Engineer: What is the target, and where does the binder sit?

Analyst: It is a putative beta-lactamase-inhibitor-like PepSY-like domain-containing protein from Alistipes, possibly just one domain of it. The site spans helices, strands and loops, mixing hydrophobic side chains with charged ones.

Engineer: The target sequence is MGLVSLGVMAGCDDDSKSVKVPAAVQAAFGEMFPAASHVEWEDKGGYMVADFRSAGTVMQAWFDAAGKWYMTEEDISYAELPRAVRTAYEAGDYAAWHVDDVDKLLRNGQETVYVLEVERAEQEFDLYYSEDGVLLREVPDRDGNDDHGDMLPQELSKAISDFIARKYPGARIVDAEREKGNTEVDIIFAGKALEVCFGTGDAWLWTKTGVRLSEVPDVVRRTLQSSQYGTWGIDDVDLYESPDRVWYAIEVEDPQSEREATVRILEDGTLL

The starting binder, a nanobody numbered sequentially along its chain, is EVQLVESGGGLVQAGGSLRLSCVASGITLSPFSMAWYRQPPGNERDWVATILVSLIAYADSVKGRFTVSRDNAKNTLYLQMNSLEPEDTATYYCWDAYKDIWGQGTLVTVSS

Structure prediction before any mutation:
């Protein structure tokens, strides 16, 4: 008797977006979420996506047409976050911000990631944490609460995975995404989040990591101070390493106009 | 063309110390990502340590005994090895991961 006709009910239910759910997907879904209710299906970029409730939790699950599961998003409470994530958030720069939503992303063959949607005044950000509390990304929230598709598991080429294993031995690969022919890989190496970027032919382009202003060389700070941005507030500092150079990308904001800029300065103090 | 030349290896008794040097030349400003590897006799190369601009990471087997440092003015990477054990016997290499350039290696032999 089971969950009779979830696909049939979805096909007869005007809440569905005219998505025909393959039998393999319905079977996989029913096996994974036998207590699911209020199930609505949609097609997102060739993925079969179910929005549903299970035991009071709002959930979204992603499958391909063959019924392979990729990711489940769970709306959880702040109290349900791992202690390491809560500790990291409360010690971080957004601790005074309002937490709008907390999502747990369970991914096939990948580490669990937690997303905190935070806001203060007119600004909203999504903060991505590993289960052990490493902040991976800070992304402006563009009203895409139902679209964590960029966190879907991606397969890496052997060339890329081999390069990371050689250059960052023991690193954990947390996420990978492709954008305009580039592959951007988020890793945790020795407790620190790094973003490693690969271009055409899987050639290493750069590695990015966040640093504190106190870690920036004096000559770089002096170049910033004597630039047109010398009186602007510093929002973020990233260190970039590439095959030929090292530079700092310093995000600044005019306290008066709230205009933002990114100032790029080579390690030797040369303004780019 | 970047060249990497290691020196400072030799025979040392267990509990002793050595300091290895790796001199970079060829005037490409290499990425600050450099590493030490070692190859025990008859075995594969094992990772020892990596130095990034903002981070130094060590293999568990050498933590607390080995220290990596860098002198940018001399284009030199150092490996200070203390409390050496016979298991540390290996040829030690420095490595630039992007250029995939290895030094010639320097042999360290630790006698019991």
């Amino acid at each position: 008797m089971g969950l009779v006709s979830l696909g049939v009910m979805a096909g007869c239910d005007d809440d569905s977006k005219s998505v025909k759910v393959p039998a393999a997907v319905q079977a996989a879904f029913g096996e994974m979420f036998p207590a699911a209710s209020h199930v609505e299906w949609e097609d997102k970029g060739g993925y079969m996506v179910a929005d549903f409730r299970s035991a009071g939790t709002v959930m979204q699950a992603w499958f391909d047409a063959a019924g392979k599961w990729y990711m489940t998003e769970e709306d959880i409470s702040y109290a349900e976050l791992p202690r390491a994530v809560r500790t990291a958030y409360e010690a971080g720069d957004y601790a005074a911000w309002h937490v709008d939503d907390v999502d747990k992303l369970l991914r096939n063959g990948q580490e669990t990631v937690y997303v905190l949607e935070v806001e203060r005044a007119e600004q909203e950000f999504d903060l991505y944490y590993s289960e052990d509390g490493v902040l991976l990304r800070e992304v402006p929230d563009r009203d895409g609460n139902d679209d964590h598709g960029d966190m879907l598991p991606q397969e890496l080429s052997k060339a890329i995975s081999d390069f990371i294993a050689r250059k960052y031995p023991g690193a954990r690969i947390v996420d990978a995404e492709r954008e305009k022919g580039n592959t951007e890989v988020d890793i945790i190496f020795a407790g620190k989040a790094l973003e490693v970027c690969f271009g055409t032919g899987d050639a290493w382009l750069w590695t990015k990591t966040g640093v504190r202003l106190s870690e920036v060389p004096d000559v770089v700070r002096r170049t910033l101070q004597s630039s047109q941005y010398g009186t602007w507030g510093i929002d973020d500092v990233d260190l970039y390493e590439s095959p030929d150079r090292v530079w700092y990308a310093i995000e600044v904001e005019d306290p008066q106009s709230e205009r933002e800029a990114t100032v790029r300065i080579l390690e030797d103090g040369t303004l780019l | 063309e970047v060249q990497l030349v290691e020196s400072g290896g030799g025979l040392v008794q267990a509990g002793g110390s050595l300091r290895l040097s790796c001199v970079a030349s060829g005037i490409t400003l290499s990425p600050f990502s450099m590493a030490w590897y070692r190859q025990p006799p008859g075995n594969e190369r094992d990772w020892v340590a990596t130095i990034l601009v903002s981070l130094i990471a060590y293999a568990d087997s050498v933590k607390g005994r080995f220290t990596v440092s860098r002198d940018n003015a001399k284009n030199t990477l150092y490996l200070q090895m203390n409390s050496l054990e016979p298991e540390d016997t290996a040829t030690y290499y420095c490595w630039d991961a992007y250029k995939d350039i290895w030094g010639q290696g320097t042999l360290v032999t630790v006698s019991s």

What holds them together?

Analyst: The binder's CDR2 covers target Phe189 and nearby hydrophobic residues, while binder Ser33 hydrogen-bonds to target Lys167 and binder Asp100 forms a salt bridge with target Arg166. All structures and binding effects here are predicted, not measured. Each candidate is compared with the reference, the best design so far.

Engineer: What does T28H do? Binder Thr28, in CDR1, has no lasting target contact.

Analyst: Predicted affinity is essentially unchanged. Histidine finds no steady partner either, so Thr28 stays.

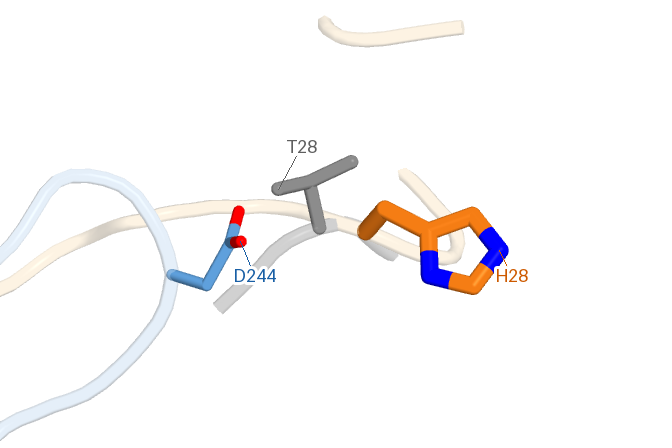
T28H near target Asp244, with the old side chain gray, the new one orange and target residues blue. The close-ups each come from a single predicted structure, whose polar contacts are dashed; the discussion ignores those that don't recur across predictions.

Engineer: And L52W? Leu52, in CDR2, rests against target Tyr168 and Phe189.

Analyst: The candidate is predicted to bind more weakly, and no reliable pose emerges. Tryptophan may be too bulky for the space beside those rings.

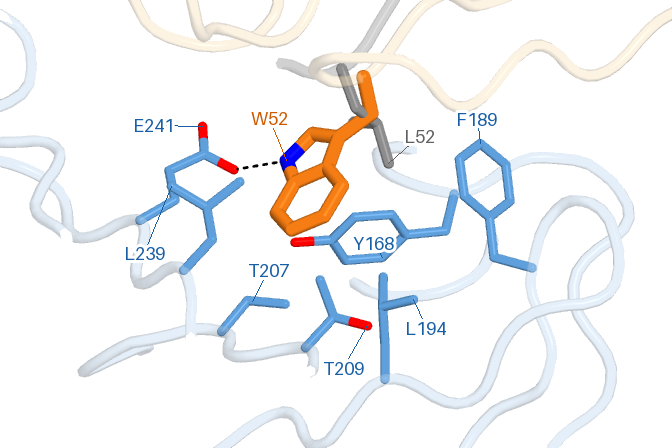
L52W with target Tyr168, Phe189, Leu194 and Glu241.

Engineer: What about F32L/K99S? Phe32 in CDR1 touches target Val246, while Lys99 in CDR3 has no steady partner.

Analyst: Computed binding stays about level, so neither is kept. Leu32 only grazes target Glu241, which binder Val53 now touches, and Ser99 stays unengaged. Small losses and gains may cancel.

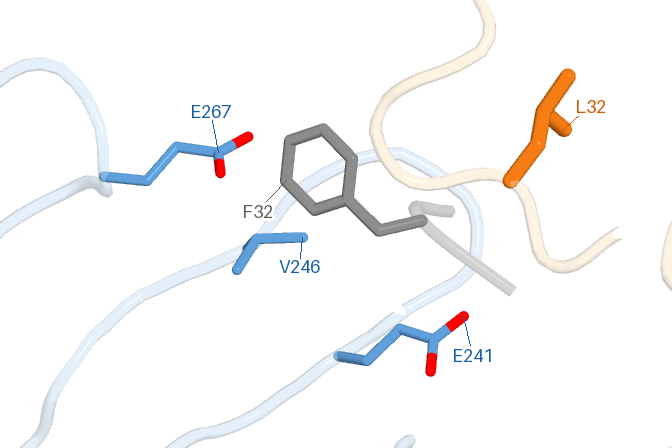
F32L with target Glu241, Val246 and Glu267.

Engineer: Does L52V suit the spot beside target Tyr168 and Phe189?

Analyst: It is disfavored by the calculation. Valine still reaches both rings, but binder Tyr37 loses its hydrogen bond to the backbone of target Arg166. The shorter side chain may seat the binder differently.

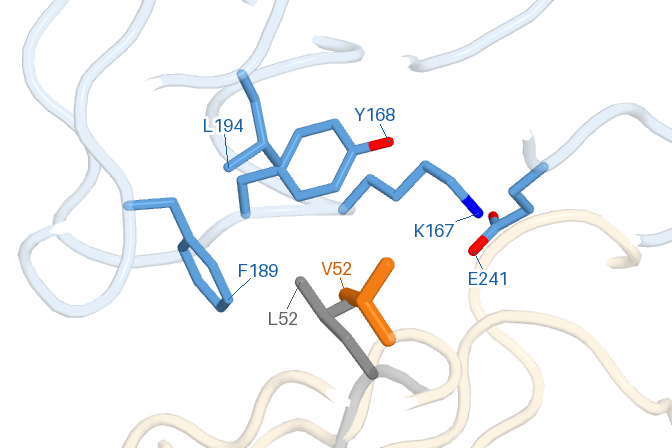
L52V with target Lys167, Tyr168, Phe189 and Leu194.

Engineer: How does T28V/L55M fare? Thr28 is free, and Leu55 in CDR2 lies against target Phe189 and Ala190.

Analyst: Predicted affinity hardly moves, and the reference stands. Val28 remains free, while Met55 keeps Phe189 and trades Ala190 for target Lys192, apparently an even exchange.

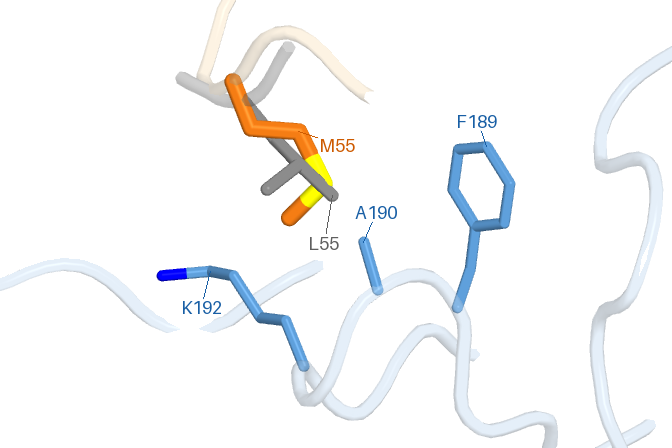
L55M with target Phe189, Ala190 and Lys192.

Engineer: What of S33H/Y98E? Ser33 in CDR1 hydrogen-bonds to target Lys167, and Tyr98 in CDR3 touches target Trp204 and Pro243.

Analyst: The pair is predicted to improve binding and becomes the reference. The pose shifts. His33 lies against target Lys167 and Tyr168 and hydrogen-bonds to Glu241. Glu98 touches target Val246, though near the like-charged Glu267. Binder Val53 leaves target Leu239 for Val211 and Glu215, and binder Ser54 hydrogen-bonds to Glu215. These new bonds may help, but neither substitution can be credited alone.

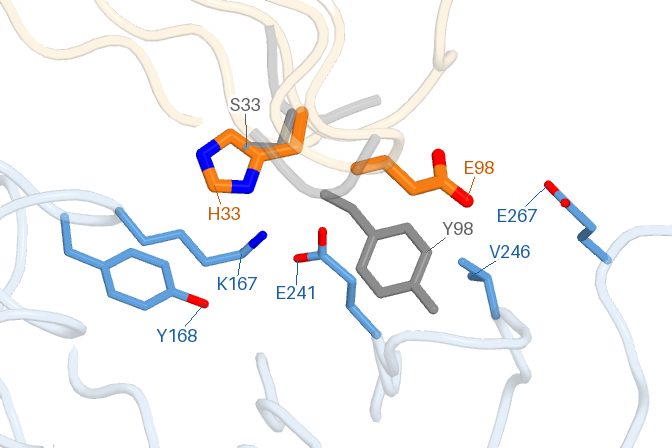
S33H/Y98E, with the old binder laid onto the new pose, beside target Lys167, Tyr168, Glu241, Val246 and Glu267.

Engineer: And P31I/L55W? Pro31 in CDR1 brushes target Glu267, and Leu55 now touches target Phe189, Ala190 and Lys192.

Analyst: Computed binding goes down sharply. Ile31 meets Glu267 and Trp55 keeps Phe189 and Lys192, but binder Val53 slips from target Val211 and Glu215 back to Leu239. Despite new contacts elsewhere, the added bulk or the loss of proline's rigidity may unsettle the loops.

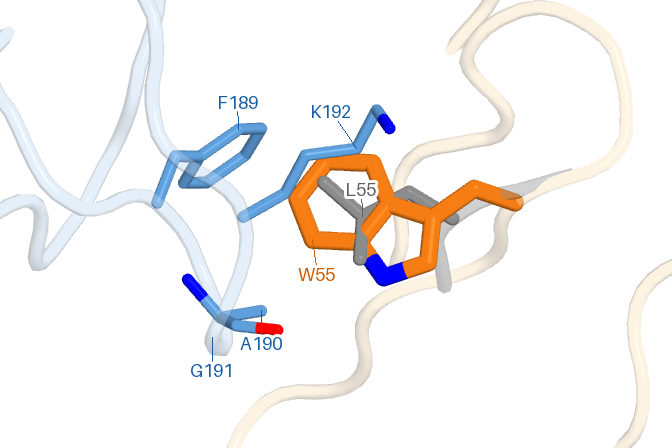
L55W with target Phe189, Ala190 and Lys192.

Engineer: What about L55F/E98D? Leu55 has those same neighbors, and Glu98 sits by target Val246 and Glu267.

Analyst: Predicted binding is about the same, so neither is adopted. Phe55 reaches target Leu194, and Asp98 forms a salt bridge with target Lys167, though close to the acidic Glu241. Binder Val53 and Ser54 both lose target Glu215, which may offset the gains.

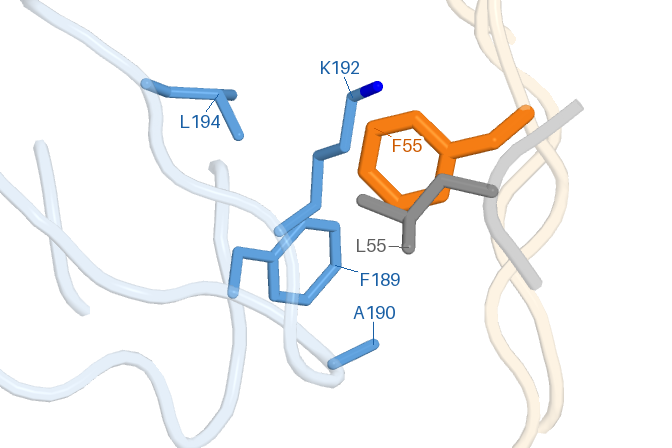
L55F with target Phe189, Ala190, Lys192 and Leu194.

Engineer: How about T50R? Thr50, in CDR2, sits against target Phe189.

Analyst: Predicted affinity decreases greatly, with no dependable pose. A long, charged arginine probably fits poorly against this aromatic patch.

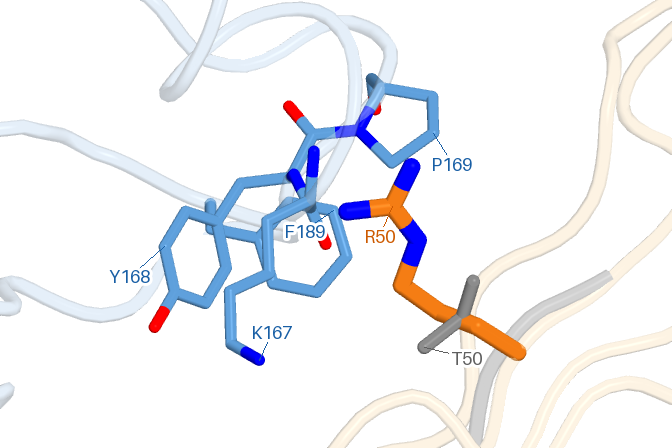
T50R laid onto the earlier design's pose, with target Lys167, Tyr168, Pro169 and Phe189.

Engineer: And H33Q/A97E? His33 engages target Lys167, Tyr168 and Glu241, while the backbone of Ala97 in CDR3 hydrogen-bonds to Lys167.

Analyst: This candidate is strongly disfavored by the calculation, and its placement is uncertain. Glutamine may not replace the ring's packing, or glutamate may crowd the backbone bond. Their effects cannot be separated.

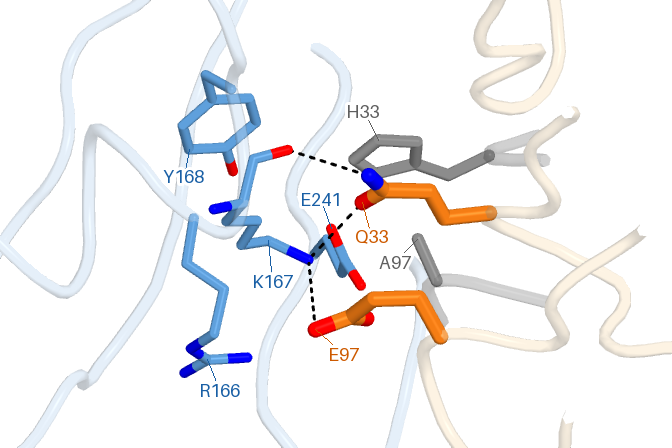
H33Q/A97E with target Arg166, Lys167, Tyr168 and Glu241.

Engineer: What does L52A do? In this reference, Leu52 touches target Phe189.

Analyst: It is predicted to bind far more weakly and yields no trustworthy pose. Alanine likely leaves a gap. Given valine and tryptophan too, this position seems to need leucine's size and shape.

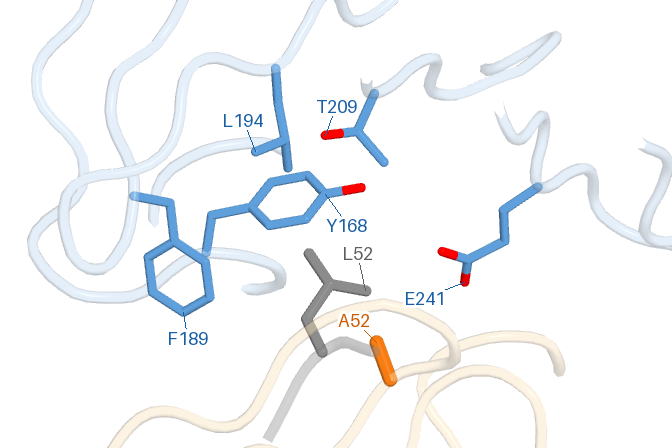
L52A with target Tyr168, Phe189, Leu194 and Thr209.

Engineer: What about S54K? Ser54, in CDR2, hydrogen-bonds to target Glu215.

Analyst: Computed binding goes down. Lysine touches Glu215 without forming a salt bridge, the hydrogen bond disappears, and binder Val53 loses target Val211 and Glu215. A short hydroxyl side chain seems to fit better than a long one of complementary charge.

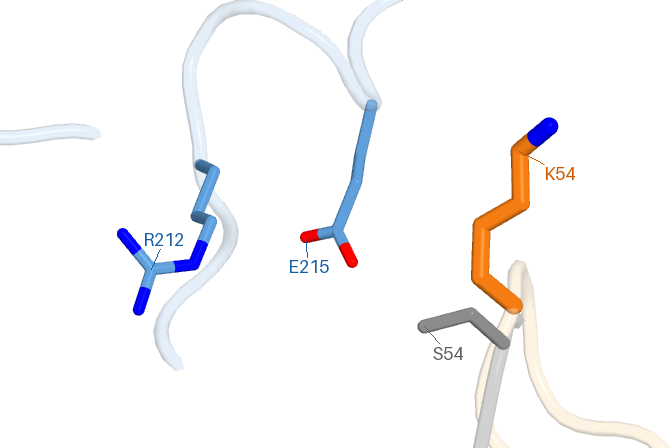
S54K with target Arg212 and Glu215.

Engineer: How does V53F/E98D fare? Val53 in CDR2 touches target Val211 and Glu215, and Glu98 is still by target Val246 and Glu267.

Analyst: Predicted affinity increases, making this the reference. Phe53 keeps both neighbors and also reaches target Leu239, while Asp98 sits near the like-charged target Glu241. The ring plausibly bridges hydrophobic residues that valine reached only in alternation, though this pair does not isolate its effect.

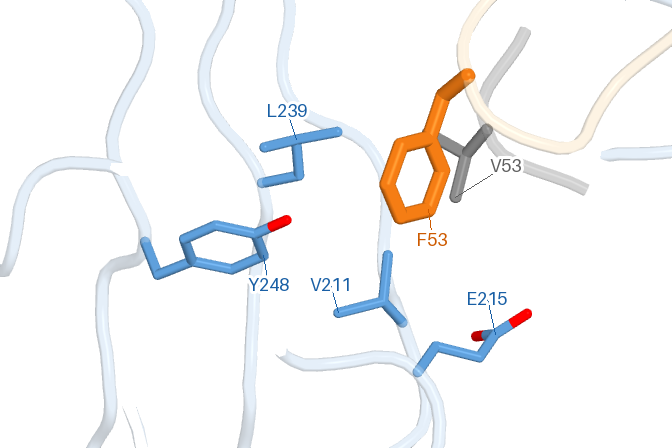
V53F with target Val211, Glu215, Leu239 and Tyr248.

Engineer: And T50W/I56M? Thr50 touches target Phe189, and Ile56 in CDR2 only skims target Ala190.

Analyst: The pair is predicted to impair binding severely, leaving no convincing pose. As with arginine, position 50 may lack room, although Met56 could contribute.

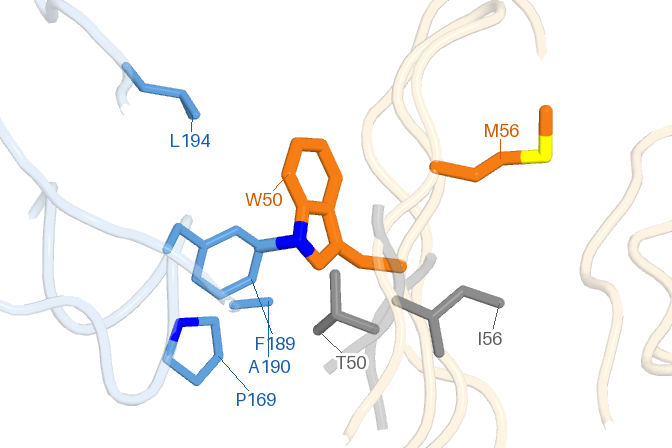
T50W/I56M with target Pro169, Phe189, Ala190 and Leu194.

Engineer: What happens with F53A? Phe53 spans target Val211, Glu215 and Leu239.

Analyst: Predicted affinity decreases steeply. Alanine retains only Leu239. Farther away, binder Phe32 loses target Glu267, binder His33 loses target Tyr168, and binder Ala97 loses its backbone bond to target Lys167. The ring therefore seems to steady the wider interface.

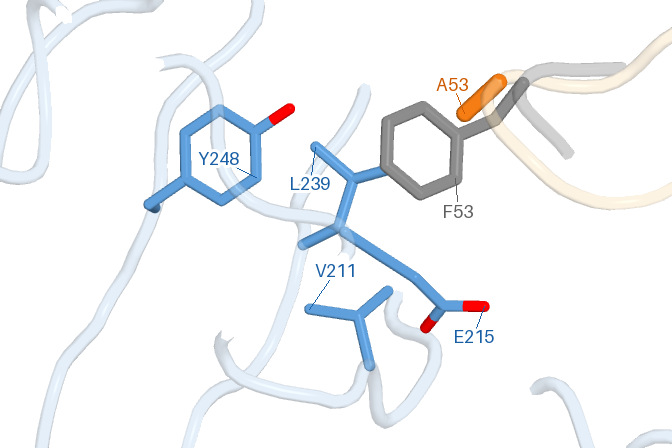
F53A with target Val211, Glu215, Leu239 and Tyr248.

Engineer: And F32L alone? Phe32 now lies against target Leu239, Val246 and Glu267.

Analyst: It is favored by the calculation and becomes the reference. Leu32 keeps Leu239 and Val246, while binder Leu29 takes over Glu267, perhaps because the smaller side chain lets CDR1 settle. Paired with K99S before the pose shifted, this substitution made no appreciable predicted difference, so its value may depend on its surroundings.

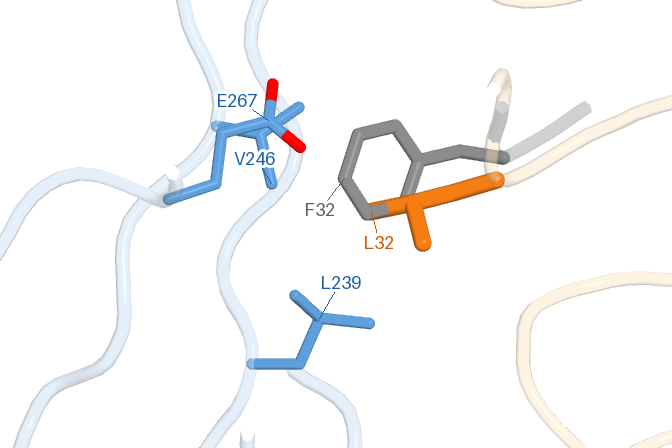
F32L with target Leu239, Val246 and Glu267.

Engineer: Which design is best overall?

Analyst: That last candidate, carrying F32L/S33H/V53F/Y98D relative to the start. It is predicted to bind far more tightly than the starting nanobody, with a confidently modelled interface. Its sequence is EVQLVESGGGLVQAGGSLRLSCVASGITLSPLHMAWYRQPPGNERDWVATILFSLIAYADSVKGRFTVSRDNAKNTLYLQMNSLEPEDTATYYCWDADKDIWGQGTLVTVSS

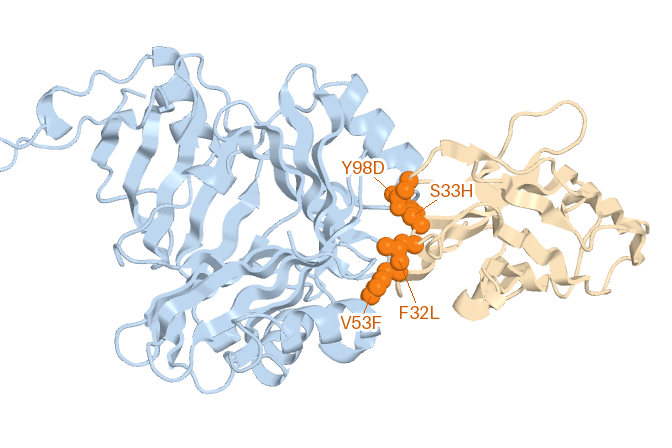
The final complex, with the target pale blue, the binder pale orange and side chains that differ from the start as orange spheres.

Engineer: So what does this target want from a binder?

Analyst: The predictions favor closely fitted hydrophobic contacts. Around target Phe189, that means a small threonine at binder position 50 and leucine at 52, with position 55 apparently more tolerant, accepting methionine or phenylalanine in paired substitutions. Binder Phe53 supplies a ring against target Val211, Glu215, Leu239 and Tyr248, and binder Leu32 covers target Leu239 and Val246.

Polar contacts complete the favored design. Binder His33 hydrogen-bonds to target Glu241 and the Lys167 backbone, and binder Ser54 to target Glu215. Binder Asp98 and Asp100 form salt bridges with target Lys167 and Arg166 respectively, though Asp98 remains near the acidic Glu241.

The predictions argue against large side chains at binder position 50, either enlarging or shrinking Leu52, stripping the ring from 53, and lysine at 54. They also disfavor P31I/L55W and H33Q/A97E as pairs.